The surface that this nanobody covered on its target, a BrnT family toxin, lay mostly near the toxin's N-terminus. It comprised two helical stretches, the short loop between them, and a small patch contributed by strand residues further along the chain. All structures and outcomes described here were computed predictions, and none was measured at the bench.

Target sequence: MNDYEWDESKRLSNVAKHRIDFAAVNEFEWETAHAEESDRYGEIRYAATGYIGSRLHRVIYTIRGDRKRIISIRKASPREMREYAQA

Starting nanobody sequence: QVQLVESGGGLVQAGGSLRLSCAASGSISSIFLMGWYRQAPGKQRELVAVIASSGETKYADSVEGRSTISSDNAKNTVYLQLSSLKPEDTAVYYCNAFRLTSYYVDDEDEYWGQGTQVTVSS

Residues are numbered sequentially along each chain, not by an antibody scheme. Each mutant was made from, and compared with, the working design, meaning the highest-ranked design up to that point. At first this was the starting nanobody, which could not be placed reliably on the toxin.

The first mutant carried L33N, exchanging a CDR1 leucine for a polar residue of similar size. With the starting placement uncertain, the leucine had no assignable partners. The mutant ranked lower and was dropped. Its own placement was also uncertain, so contacts could not explain the difference.

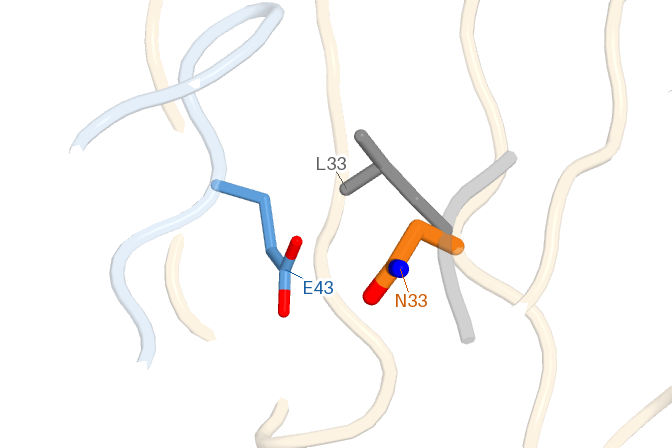
L33N and target E43, with the old binder laid onto the new pose; in the close-ups the old side chain is gray, the new one orange and target residues blue. The close-ups each come from a single predicted structure, whose polar contacts are dashed; the discussion ignores those that don't recur across predictions.

E56S replaced a CDR2 glutamate, likewise without assignable partners, with a small uncharged serine. It was predicted to be beneficial, and the mutant became the working design. The nanobody now had a defined position, in which S56 lightly brushed target E8 and L12 on the first helix. A glutamate there might have been repelled by target E8, so removing the charge was a plausible reason for the gain.

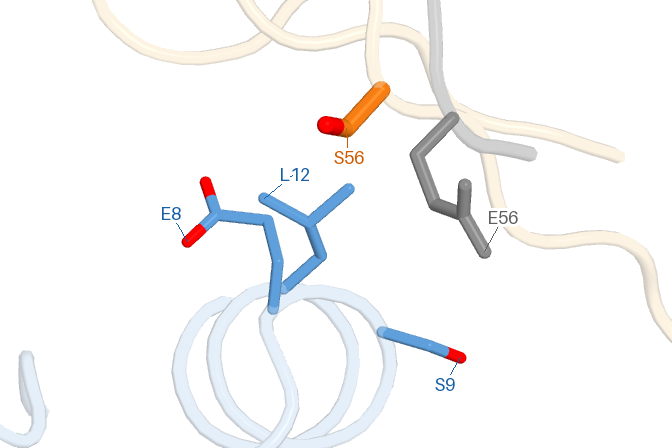
E56S, shown with target E8, S9 and L12.

L33I moved the branch point of the CDR1 leucine, which in the working design rested against target L12, V15 and A16. The mutant ranked far lower, and leucine stayed. No dependable binding mode remained. Isoleucine is just as hydrophobic but branches next to the backbone, which suggested that this nonpolar face of the helix was sensitive to side-chain shape.

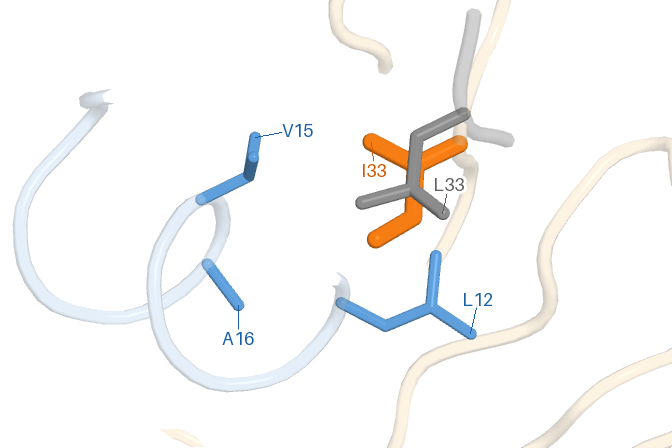
L33I, shown with target L12, V15 and A16.

In CDR3, F98M put a flexible methionine in place of a phenylalanine that lay against target R19. The replacement was predicted to be strongly beneficial and was carried forward. M98 lay against the same arginine, so the contacts did not account for the size of the gain. In this background, an unbranched side chain may have fitted around the arginine more easily than a rigid ring.

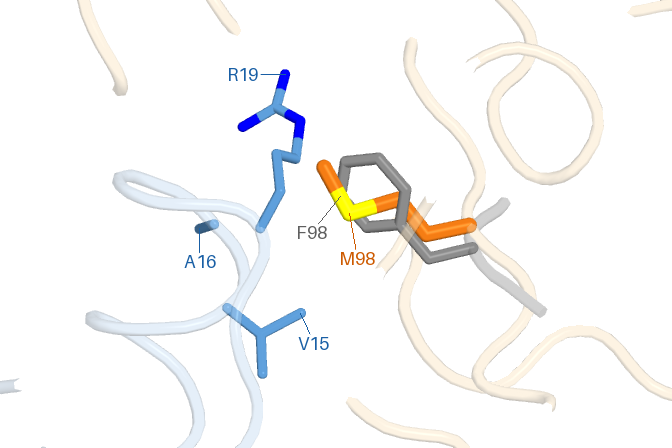
F98M beside target V15, A16 and R19.

The next mutant combined L33F, V50A, L100N and Y103D. Binder L33 covered target L12, V15 and A16, V50 grazed target L12 and A16, and L100 leaned on target D21. Binder Y103 made a main-chain hydrogen bond with the backbone of target D21 and lay over A23, A24 and E27 in the second helix. The combination ranked far lower and was discarded. It could not be positioned with confidence. Placing an aspartate near the target's acidic D21 and E27 may have been costly, but no single replacement could be blamed.

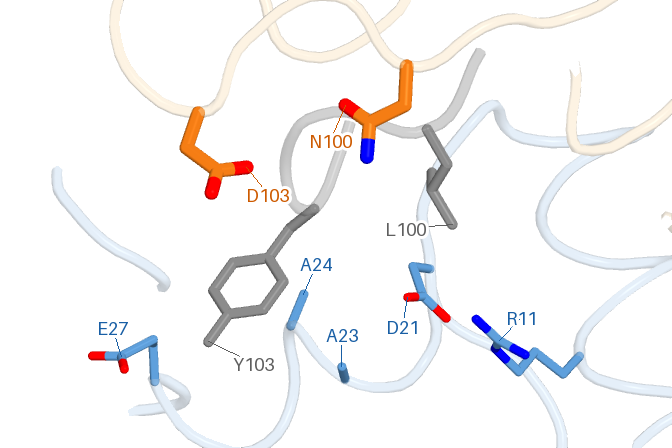
Y103D and L100N, with the mutant laid onto the earlier design's pose, near target R11, D21, A23, A24 and E27.

L33Y, A52Q, K58Q and L100M were tried together. Three of the old residues touched the target's first helix: L33 at the nonpolar patch, A52 at target L12, and K58 at target S9 and S13. The fourth, L100, touched target D21. The set was predicted to be strongly deleterious and was not kept. The complex lost its defined arrangement, possibly because larger, more polar side chains at binder positions 33 and 52 crowded target L12, although the effects were not separated.

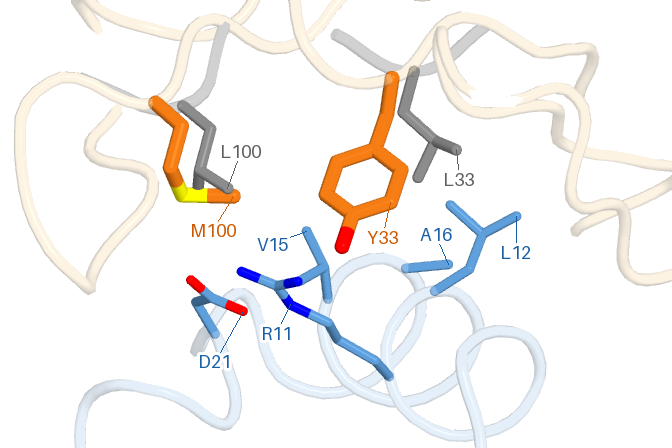
L33Y and L100M, shown with target R11, L12, V15, A16 and D21.

Another mutant carried L33F, S56M, L100V and Y103H. These altered the leucine on the helical patch, the serine near target E8 and L12, and the two CDR3 residues that met target D21, with Y103 also covering the second helix. It ranked far below the working design, which stayed unchanged. No trustworthy contacts could be read from it. It shared L33F and the loss of Y103 with an earlier low-ranking combination, making both suspects without isolating either.

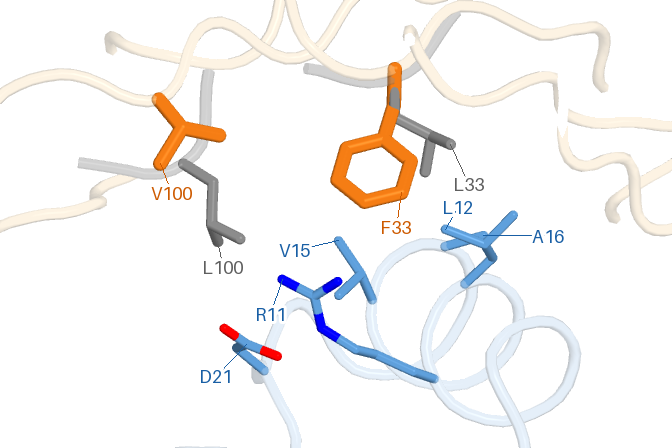
L33F and L100V, with the mutant laid onto the earlier design's pose, near target R11, L12, V15, A16 and D21.

F32Y, L33F, Y104M and E110Q were also made as a group. Binder F32 touched target R11, L12 and V15, next to L33 on the helix. Binder Y104 lay on target I20 and hydrogen-bonded to target H57, while E110 lay against target R19 and formed a salt bridge with it. The group was predicted to be strongly deleterious and was set aside. Its placement on the toxin was unresolved. Glutamine cannot form a salt bridge and methionine lacks tyrosine's hydroxyl, but the added bulk in CDR1 could equally have been responsible.

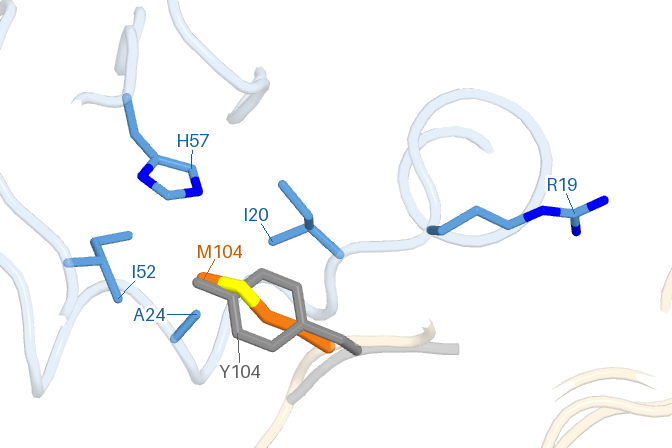
Y104M, shown with target R19, I20, A24, I52 and H57.

Y104H, on its own, substituted a smaller ring for the tyrosine that engaged target I20 and H57. The mutant ranked lower, so tyrosine was retained. Histidine kept both the contact with I20 and the hydrogen bond to H57. Elsewhere, binder Y37 gained a hydrogen bond to target R19 and V50 settled against target A16, while K58 lost its packing against target S9. These shifts did not clearly explain the drop, though the larger tyrosine ring may have filled the site better.

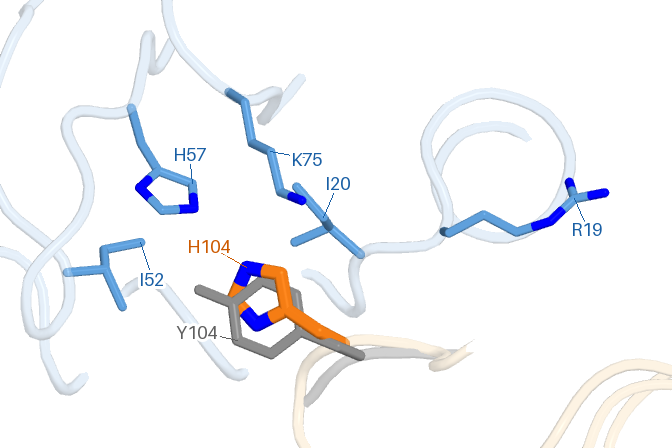
Y104H among target R19, I20, I52, H57 and K75.

L33P, S56G, K58L and Y104W came next. They changed three residues facing the target's first helix, between E8 and A16, along with the tyrosine at target I20 and H57. The mutant ranked far lower and was rejected. It had no well-defined position on the toxin. Proline restricts the backbone and could have distorted CDR1 while removing leucine's contacts, but the other replacements may have contributed too.

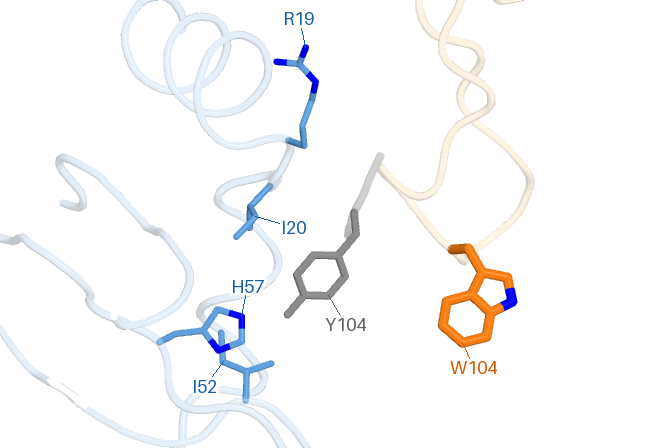
Y104W, with the mutant laid onto the earlier design's pose, near target R19, I20, I52 and H57.

K58G removed the CDR2 side chain that had rested on target S9 and S13. This was predicted to be beneficial, and G58 joined S56 and M98 in the working design. Glycine only skimmed the two serines. Binder Y37 gained a hydrogen bond to target R19 and V50 closed onto target L12, whereas F32 lost its contact with target V15 and L33 its contact with target A16. Removing the long lysine may have let the nanobody settle differently along the helix.

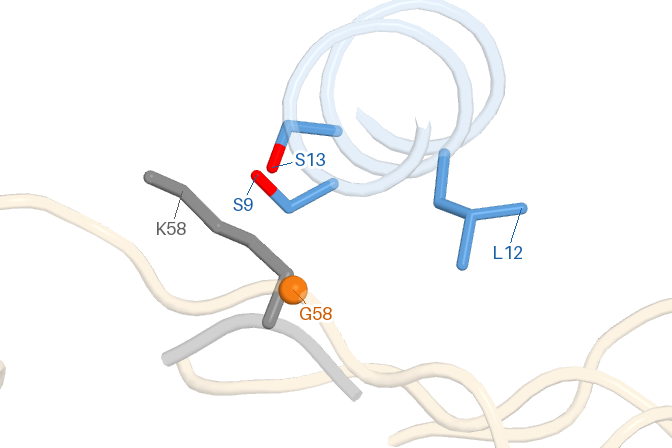
K58G beside target S9, L12 and S13.

Y104Q placed a flexible amide where the tyrosine still covered target I20 and hydrogen-bonded to target H57. The replacement was predicted to be deleterious and was not adopted. Glutamine touched I20 but lost the hydrogen bond, and binder M98 picked up a contact with target V15. Since histidine had kept that bond and also ranked lower, the site probably favored tyrosine's size and shape as well as its polar tip.

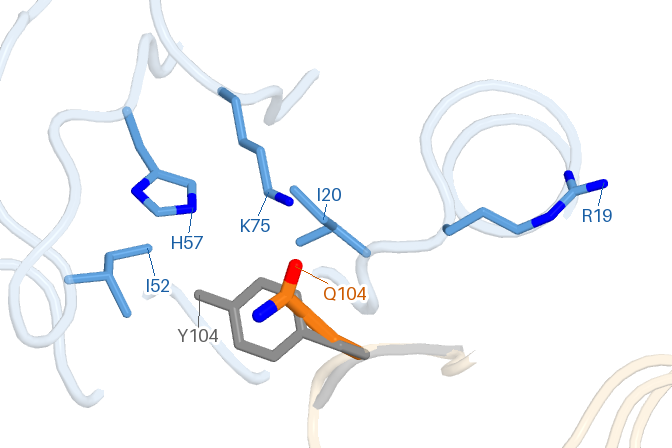
Y104Q among target R19, I20, I52, H57 and K75.

E110D shortened by one carbon the CDR3 side chain that formed a salt bridge with target R19. It was predicted to be neutral, and the working design kept its glutamate. Aspartate preserved the salt bridge, and binder M98 again gained a contact with target V15. The long, flexible arginine could apparently reach a carboxylate at either length.

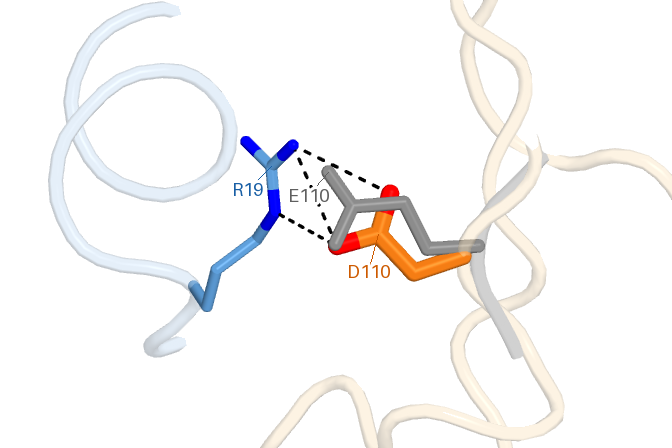
E110D, shown with target R19.

M98F, R99K, E108K and E110D were then combined in CDR3. Binder M98 and E110 both contacted target R19, whereas R99 and E108 had no consistent partner on the toxin. The mutant ranked about level with the working design and did not replace it. F98 touched target V15, A16 and R19, D110 kept the salt bridge, and neither lysine found a steady partner. Binder F32 regained target V15 and N96 hydrogen-bonded to target R19, but L33 lost target V15 and A52 lost target L12. Undoing F98M thus carried no evident net cost, perhaps because the accompanying replacements compensated or because K58G had changed the fit.

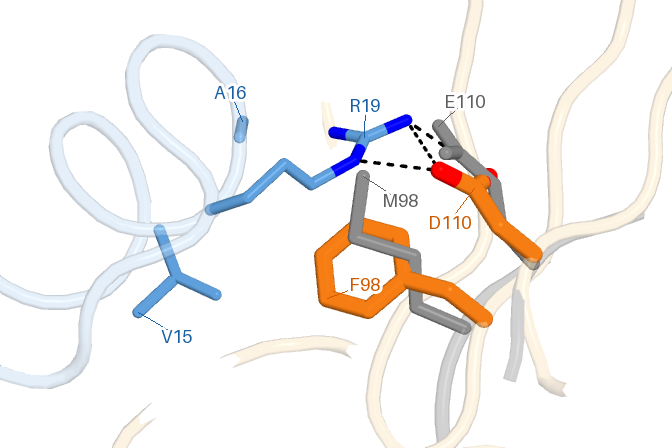
M98F and E110D beside target V15, A16 and R19.

F32L exchanged the CDR1 phenylalanine, which by then touched target L12, for a smaller aliphatic residue. The mutant ranked lower, and phenylalanine stayed. L32 made no lasting contact with the toxin, suggesting that the ring's reach was needed to meet the helix from this position.

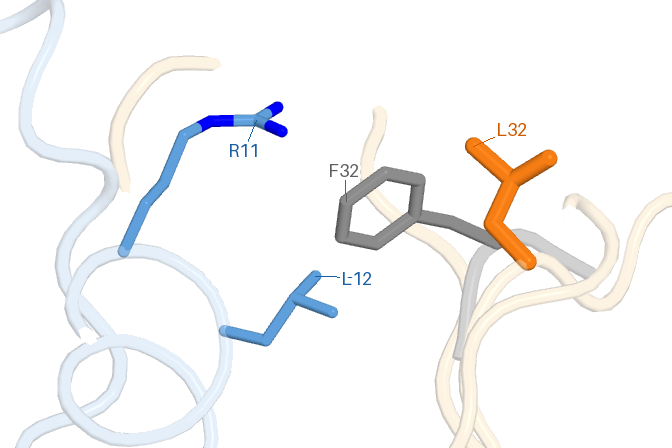
F32L, shown with target R11 and L12.

M34V in CDR1 was made together with R99K, T101V and E110D in CDR3. Of the old residues, only E110 consistently touched the toxin, through its salt bridge with target R19. The mutant ranked higher and became the working design. D110 kept the salt bridge, while V34, K99 and V101 made no steady contact. Binder F32 regained target V15, L33 regained target A16, and N96 formed a hydrogen bond to target R19. E110D had been neutral alone, so the other replacements may have helped indirectly by shaping the loops, but none could be credited individually.

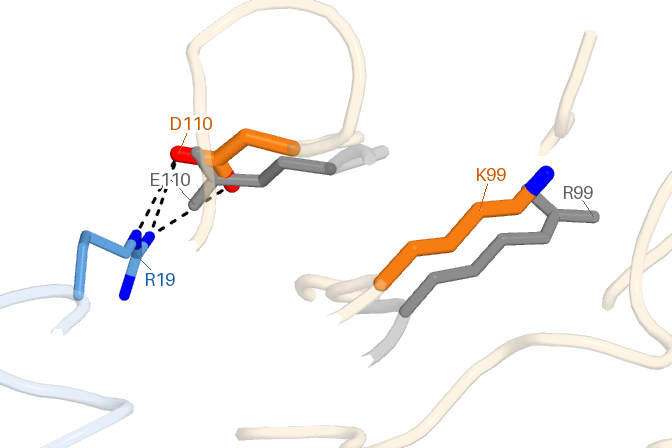
E110D and R99K, shown with target R19.

That mutant was the best design overall, differing from the start by M34V, E56S, K58G, F98M, R99K, T101V and E110D. It ranked far higher than the starting nanobody, and its interface was predicted with confidence.

Final nanobody sequence: QVQLVESGGGLVQAGGSLRLSCAASGSISSIFLVGWYRQAPGKQRELVAVIASSGSTGYADSVEGRSTISSDNAKNTVYLQLSSLKPEDTAVYYCNAMKLVSYYVDDEDDYWGQGTQVTVSS

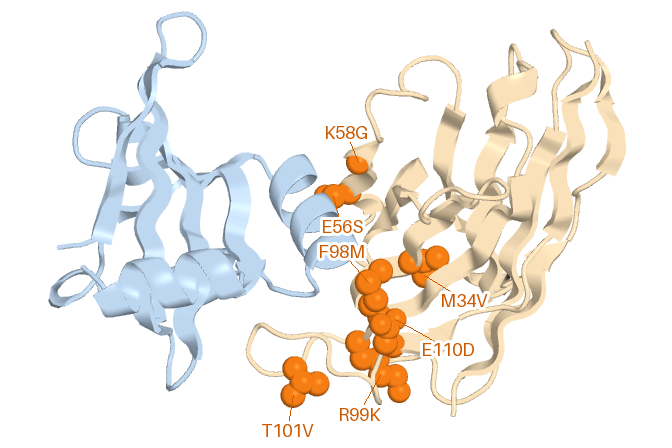
The whole final complex, with the target pale blue, the binder pale orange and the side chains that differ from the start as orange spheres.

Taken together, the predictions favored a closely fitted nonpolar surface over target L12, V15 and A16. Binder F32 and L33 supplied its center, with V50 and A52 on target L12 and framework L47 on target S13, A16 and K17. Phenylalanine was preferred to leucine at position 32, and every mutant that replaced L33 ranked lower, although only asparagine and isoleucine were tested alone. Near target E8, S9 and S13, small uncharged residues at binder positions 56 and 58 were favored over the original glutamate and lysine.

In the target's loop, R19 was the focus of the favored interface. It received a salt bridge from binder position 110, where either acid served, hydrogen bonds from Y37 and N96, and a backbone hydrogen bond from V105. Binder position 98 packed alongside it, with methionine strongly preferred to phenylalanine in the one direct comparison. Further along, binder L100 touched target D21, and Y103 paired with the backbone of D21 while covering the second helix, though neither position was varied alone. At target I20 and H57, binder Y104 was favored over histidine and glutamine. The predictions argued against reshaping L33, shrinking the aromatic residues at 32 and 104, or replacing several contact residues across the CDRs at once, with the caveat that every such combination also removed L33.